# Side-chain changes in a minibinder against a Streptomyces RelE/ParE family toxin

The target is a type II toxin-antitoxin system RelE/ParE family toxin from Streptomyces.

Target sequence: MSMRIAYTPAADAELRSLSRERRKEFDRGMEALARSPYGSGSSPVKGERDRRDATIANIAFITYIVSEAVVTVTVVKAVRLP

Starting minibinder sequence: DVEYTLSLFKMVVDNADDFSKKMLKQAYNRGKKILKERGKKEFTKEQIKEFISILEKIKKKIEQ

Backbone model:
Amino acid sequence: MSMRIAYTPAADAELRSLSRERRKEFDRGMEALARSPYGSGSSPVKGERDRRDATIANIAFITYIVSEAVVTVTVVKAVRLP
Amino acid sequence: DVEYTLSLFKMVVDNADDFSKKMLKQAYNRGKKILKERGKKEFTKEQIKEFISILEKIKKKIEQ
């Protein structure tokens, strides 16, 4: 089961600067994350199970929150990679 | 762009508490690879020194 993906306004703003091609690649990586939000490419931040970070498709680092009760992954921060 | 690259790694060190240690290690390794593959071709000597200093700060955050 794949979780819904939501973005904070701050994360949206950072991701808006991606080219169309890079955004499509990023989105495909996010779909993979949503299928396995606790997977091996993800790590808890400060030991918090549901507050995690990951690198998406060599495009961006993200911090996100897993909200199982509403089946949602919320991207809180994104940092574009060089 | 070299300037963007430096500003990104500065942001990582300045906000290190907001990243997992695994993420900080990935950033460190990415920075080292950029220096190895692109450093002399794209960076000035002074930019290389600055980047090395930034990466050492990230490494210290990893070791905390």

Every structure and outcome described here reflects a computational prediction of the interface, and none is a laboratory measurement.

## F19→V/Q26→R

The F19→V/Q26→R mutant is predicted to impair binding relative to the starting design, which serves as the first reference. Binder F19, in the loop between helices 1 and 2, grazes target D53 and V79, while Q26 on helix 2 hydrogen bonds to target T55. The mutant has no reliable placement on the target, and the effects of the smaller loop residue and the longer, charged helix residue cannot be separated.

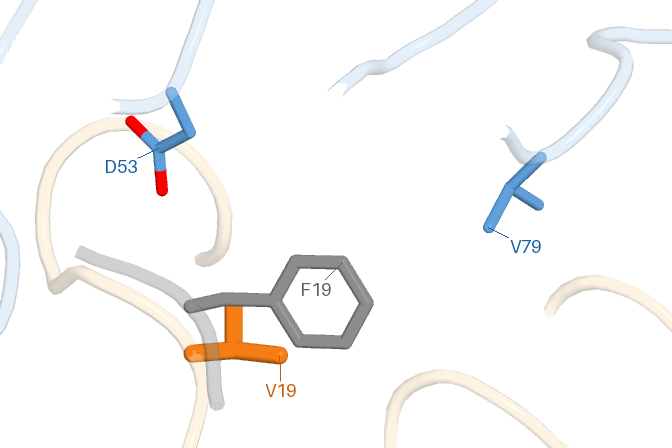
F19→V near target D53 and V79, with the mutant overlaid on the reference pose, the old side chain in gray, the new one in orange and target residues in blue. Throughout, dashed lines are the polar contacts of just the one model drawn; the text goes by what most predictions agree on, which may be fewer bonds.

## K22→Y

K22→Y is disfavored by the calculation. In the reference, this helix 2 lysine donates a hydrogen bond to the backbone of target S40 and rests against S43 in the same target loop. The mutant's binding mode is uncertain, but a rigid ring may follow this small, polar loop less easily than a flexible chain does.

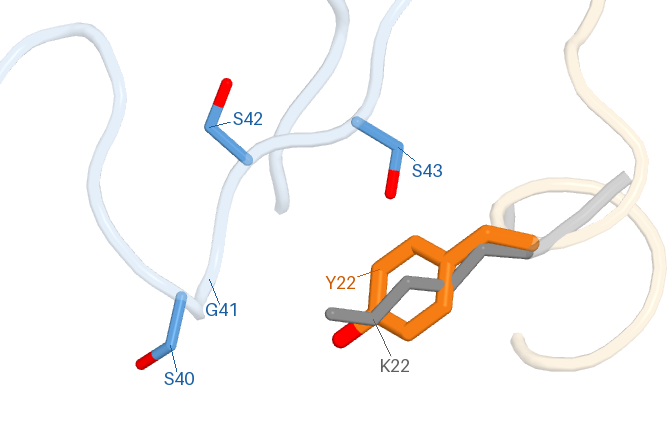
K22→Y beside target S40 to S43, with the mutant superposed on the reference pose.

## M23→F

M23→F is expected to enhance affinity, and this mutant becomes the reference. Methionine on binder helix 2 spreads across target D53, A54 and F61, whereas phenylalanine concentrates on F61. Binder F19 also comes to lie against F61, while binder A27 loses that contact. The gain plausibly comes from a cluster of aromatic rings that shields this hydrophobic part of the target's strand surface.

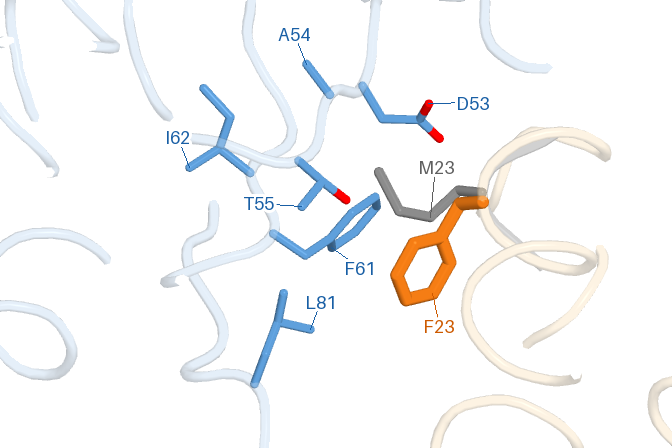
M23→F among target D53, A54, T55, F61, I62 and L81.

## D18→P

The calculation strongly disfavors D18→P. Binder D18, at the end of helix 1, forms a salt bridge with target K46, and no dependable complex emerges for the mutant. Proline removes the negative charge and also restricts the backbone just before the loop bearing binder F19 and S20, so either effect could be responsible.

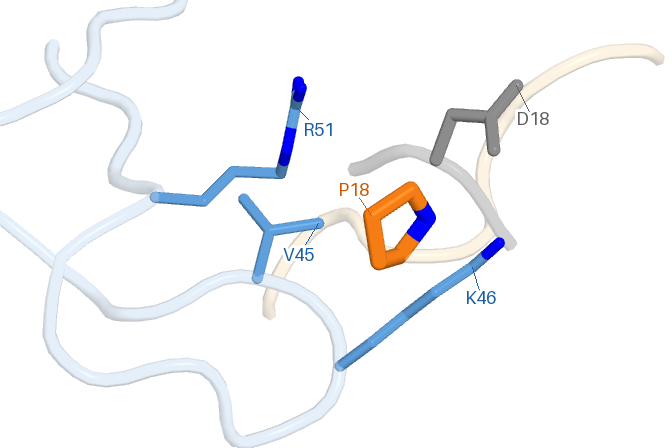
D18→P near target V45, K46 and R51, with the mutant overlaid on the reference pose.

## R30→Y

R30→Y is predicted to impair binding severely. From binder helix 2, R30 hydrogen bonds to target N58, lies along L81 and reaches the backbone of P82, the last residue of the target sequence. The mutant cannot be placed with confidence. Tyrosine probably fails to reproduce arginine's combination of a flexible stem and a charged head that donates hydrogen bonds in several directions.

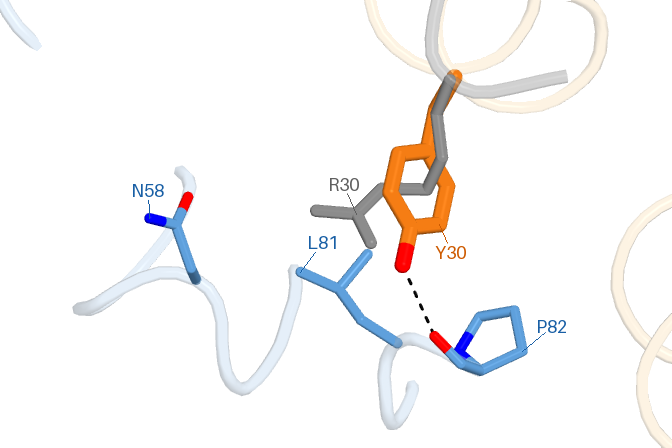
R30→Y with target N58, L81 and P82.

## R30→L/R38→Y

A large reduction in affinity is expected for R30→L/R38→Y. Leucine cannot supply the hydrogen bonds that binder R30 makes to target N58 and P82, while R38, farther along helix 2, has no consistent target partner in the reference. Loss of R30 is therefore the likelier cause, although the changes come together and the mutant's position on the target is unresolved.

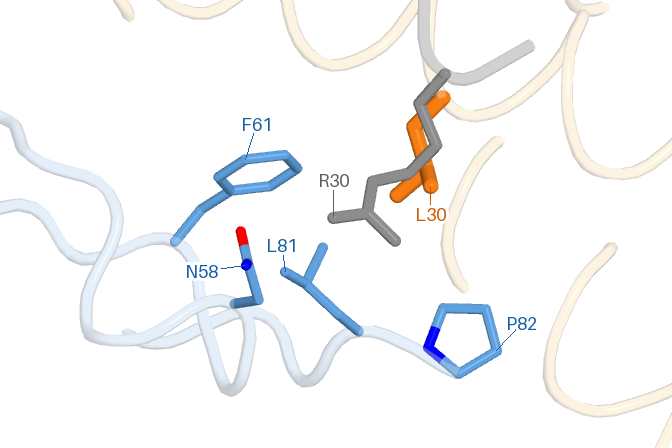
R30→L with target N58, F61, L81 and P82.

## F19→Y/Q26→N

F19→Y/Q26→N is heavily disfavored by the calculation. The first change adds a hydroxyl to the binder ring that meets target F61, and the second shortens the amide side chain that hydrogen bonds to target T55. Both look conservative, yet no trustworthy binding mode results. Burying the hydroxyl could be costly, or asparagine could fall short of T55, and this mutant does not distinguish the two.

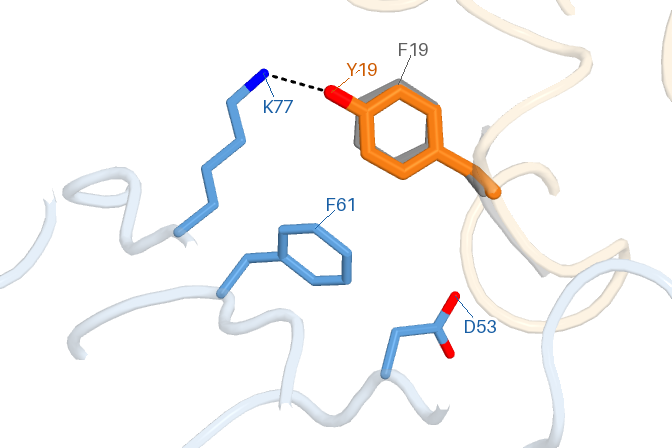
F19→Y with target D53, F61 and K77.

## K22→L

K22→L is expected to reduce affinity. The binder leucine sits against target S43 but cannot make the lysine's hydrogen bond to the S40 backbone. Taken with the tyrosine mutant, this suggests that the target loop prefers a long, positively charged donor to a largely nonpolar side chain.

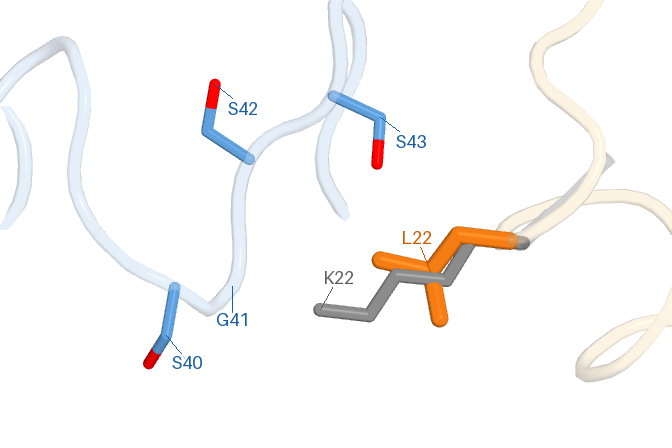
K22→L beside target S40, G41, S42 and S43.

## Y4→N

With Y4→N, binding is predicted to be greatly impaired. Binder Y4, near the start of helix 1, lies against target R80 and hydrogen bonds to its backbone. The mutant yields no well-defined complex. Asparagine can also form hydrogen bonds, but it presumably lacks both the reach and the broad ring face needed here.

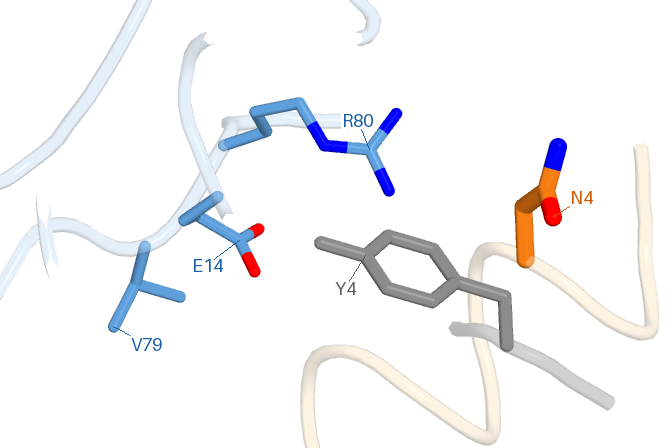
Y4→N with target E14, V79 and R80.

## Y4→E

Y4→E is expected to reduce affinity sharply. A glutamate on the binder might in principle pair with target R80, but no credible bound arrangement appears. It lacks tyrosine's ring and cannot normally donate a hydrogen bond to the R80 backbone, and nearby target E14 may repel it. An opposite charge alone seems a poor substitute for the tyrosine's fit against R80.

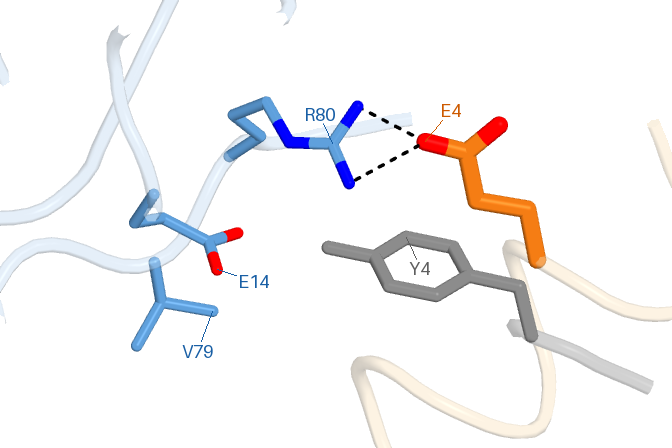
Y4→E with target E14, V79 and R80.

## R30→E

The charge reversal R30→E is strongly disfavored by the calculation. It puts a shorter hydrogen bond acceptor where the binder arginine serves as a donor to target N58 and the P82 backbone. The mutant's placement is uncertain, but a carboxylate is probably ill suited to the oxygen atoms that the arginine engages.

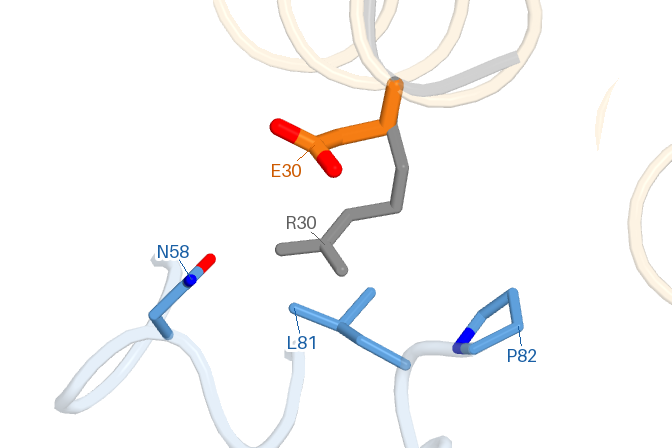
R30→E near target N58, L81 and P82, with the mutant superposed on the reference pose.

## F23→V

F23→V is predicted to impair binding substantially. The change removes the binder ring that covers target F61 and leaves no reliable model of the complex. Valine is shorter than either phenylalanine or methionine and may not reach F61. Its branching next to the backbone also tends to be unfavorable in a helix.

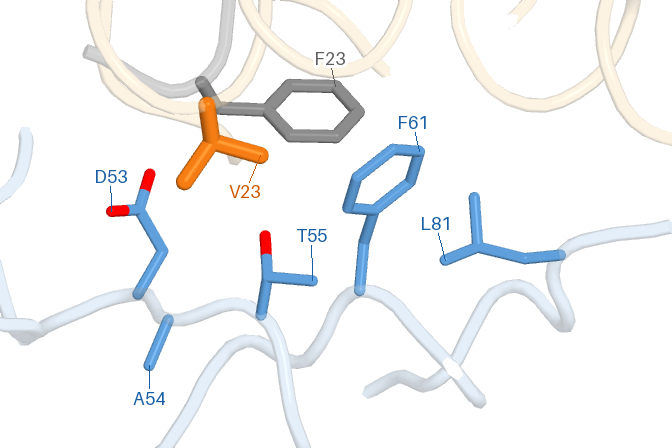
F23→V among target D53, A54, T55, F61 and L81.

## D17→E/K22→R

The calculation favors D17→E/K22→R, and both changes join M23→F in the reference. Binder R22 keeps the hydrogen bond to the target S40 backbone and adds packing against G41 and S43. On helix 1, D17 only brushes target V45 and K46, and E17 remains in marginal contact with K46. Elsewhere, binder Y4 gains a hydrogen bond to target E14. The closer fit of arginine to the loop is a plausible explanation, but neither change is tested alone.

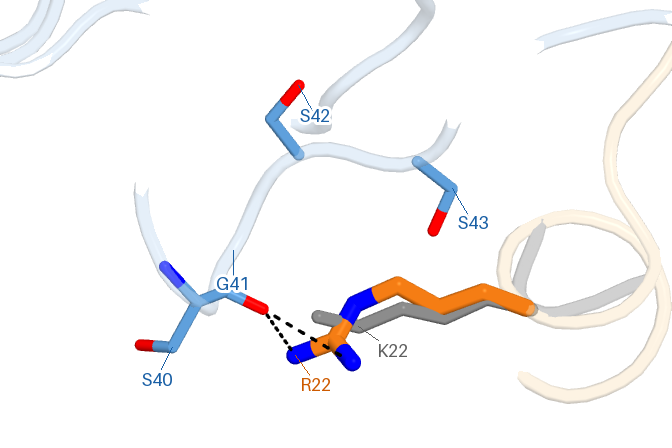
K22→R beside target S40, G41, S42 and S43.

## I34→F/R38→L

I34→F/R38→L is expected to reduce affinity greatly. Both binder positions lie on helix 2 near target P82, which I34 contacts directly and R38 only skims. The mutant has no settled position on the target. Phenylalanine may crowd the proline, or leucine may remove a useful charge from the binder surface, and the effect cannot be assigned to either.

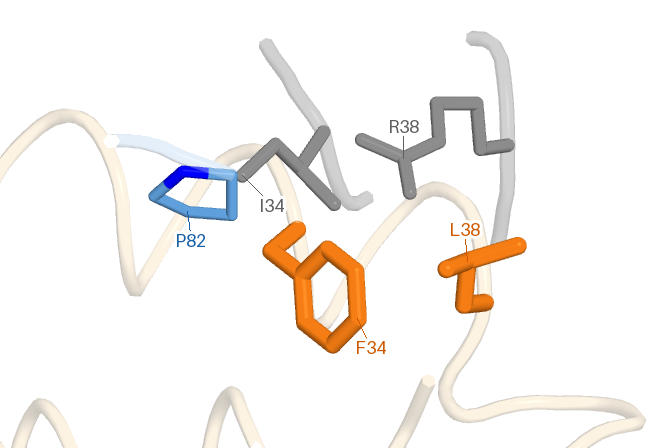
I34→F/R38→L next to target P82.

## F23→L

F23→L leaves predicted binding essentially unchanged, so the reference keeps F23. Leucine contacts target D53 and F61, binder A27 regains F61, and binder M11 meets target V79. In exchange, binder Y4 loses its hydrogen bond to target E14, and binder L8 and F19 lose their packing with target P82 and F61, respectively. These shifts appear to balance, suggesting that position 23 needs hydrophobic bulk of suitable shape but not necessarily a ring.

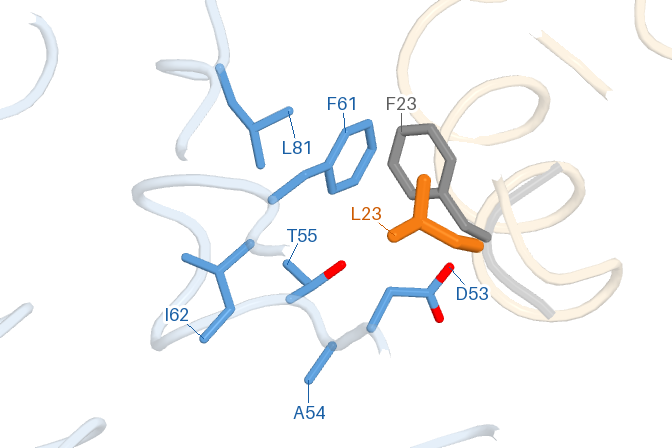
F23→L among target D53, A54, T55, F61, I62 and L81.

## F19→L

Severely impaired binding is predicted for F19→L. Leucine in the binder loop still meets target F61 and also reaches V79, so the local contacts do not explain the result. Farther away, binder Y4 loses its hydrogen bond to target E14, and binder T5 parts from target P82. The ring at position 19 may help to set how helix 1 lies on the target.

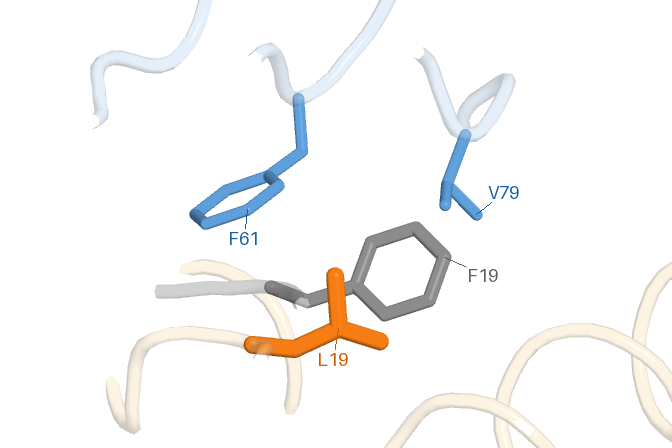
F19→L near target F61 and V79, with the reference binder overlaid on the mutant pose.

## L8→F

L8→F is predicted to improve binding greatly and is carried into the reference. Leucine on binder helix 1 touches target V79 and P82, and phenylalanine retains both while extending to L81. Binder Y4 now also packs against P82, and binder M11 against V79. The larger ring probably fills the space along the target's C-terminal segment more completely and seats the helix more snugly.

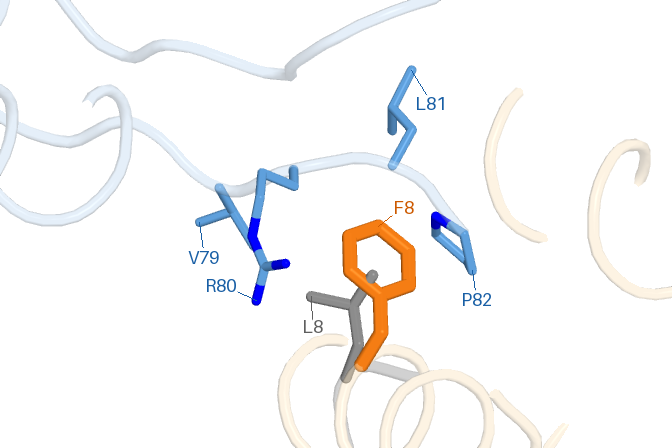
L8→F along target V79, R80, L81 and P82.

## T5→Y

T5→Y is strongly disfavored by the calculation. Threonine and tyrosine at this helix 1 position both rest on target P82, and binder R30 even gains packing with that proline. The contacts offer no explanation for the loss, although the larger side chain might fit awkwardly beside binder Y4 and F8.

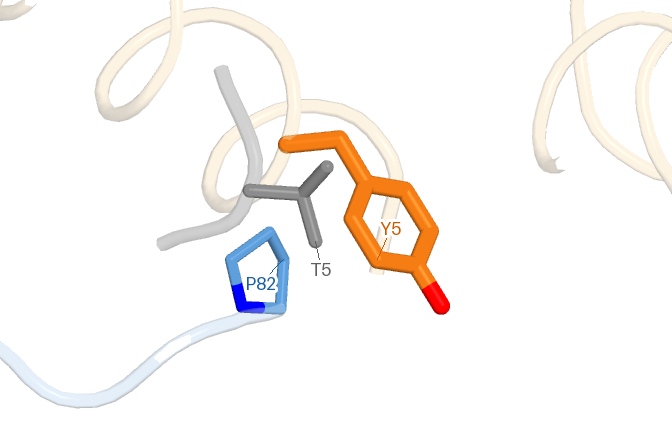
T5→Y next to target P82.

## R30→K

R30→K is expected to reduce affinity. The binder lysine keeps the hydrogen bond to the target P82 backbone and packs against that residue, but gives up the N58 hydrogen bond and the L81 contact. The penalty is milder than those of tyrosine and glutamate in an earlier reference. A flexible, positive donor thus seems to fill part of the role, with arginine's broader head needed to bridge N58 and P82.

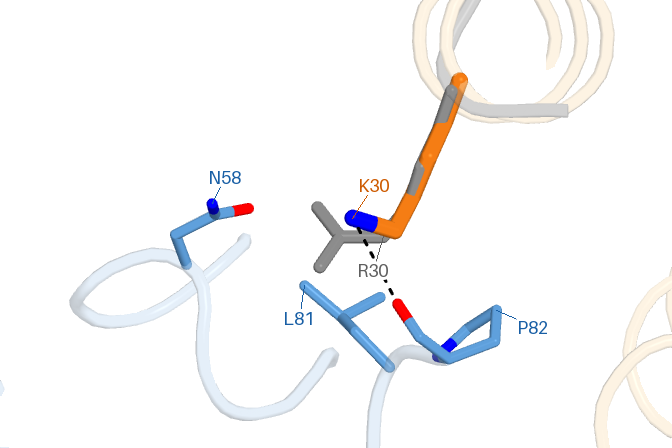
R30→K with target N58, L81 and P82.

## L8→F/D17→E/K22→R/M23→F

The best design of the series carries L8→F/D17→E/K22→R/M23→F. Its interface is modelled with confidence, and it is predicted to bind far better than the starting design.

Final sequence: DVEYTLSFFKMVVDNAEDFSKRFLKQAYNRGKKILKERGKKEFTKEQIKEFISILEKIKKKIEQ

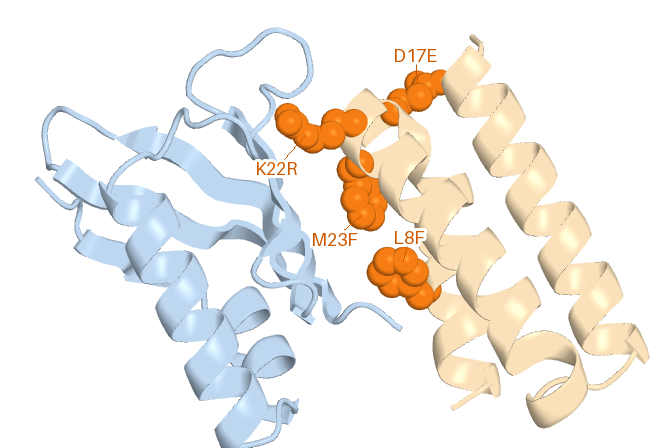
The whole final complex, with the target in pale blue, the binder in pale orange and the side chains that differ from the start as orange spheres.

The predictions favor a binder that covers target F61 and the V79 to P82 segment with well-fitted hydrophobic side chains. Over F61, binder position 19 does best with phenylalanine, and position 23 accepts phenylalanine or leucine, with methionine less favored and valine strongly disfavored. Along the C-terminal segment, phenylalanine is much preferred to leucine at binder position 8, and tyrosine at position 4 supplies both packing and a backbone hydrogen bond at target R80.

Around these patches, the calculation favors long, positively charged donors. Arginine at binder position 30 links target N58 to the P82 backbone, and arginine or lysine at position 22 reaches the target S40 backbone, with R22 assessed only alongside E17. The final model also retains the salt bridge from binder D18 to target K46 and hydrogen bonds from binder S20 and Q26 to target D53 and T55, respectively, although S20 is never varied and Q26 never varied alone.

The predictions argue against proline at binder position 18, asparagine or glutamate at 4, leucine at 19, leucine or tyrosine at 22, and every tested replacement of R30. Added bulk near target P82 is not favored everywhere: tyrosine at position 5 fares poorly, as does phenylalanine at 34 when paired with R38→L, so the smaller T5 and I34 remain the preferred choices.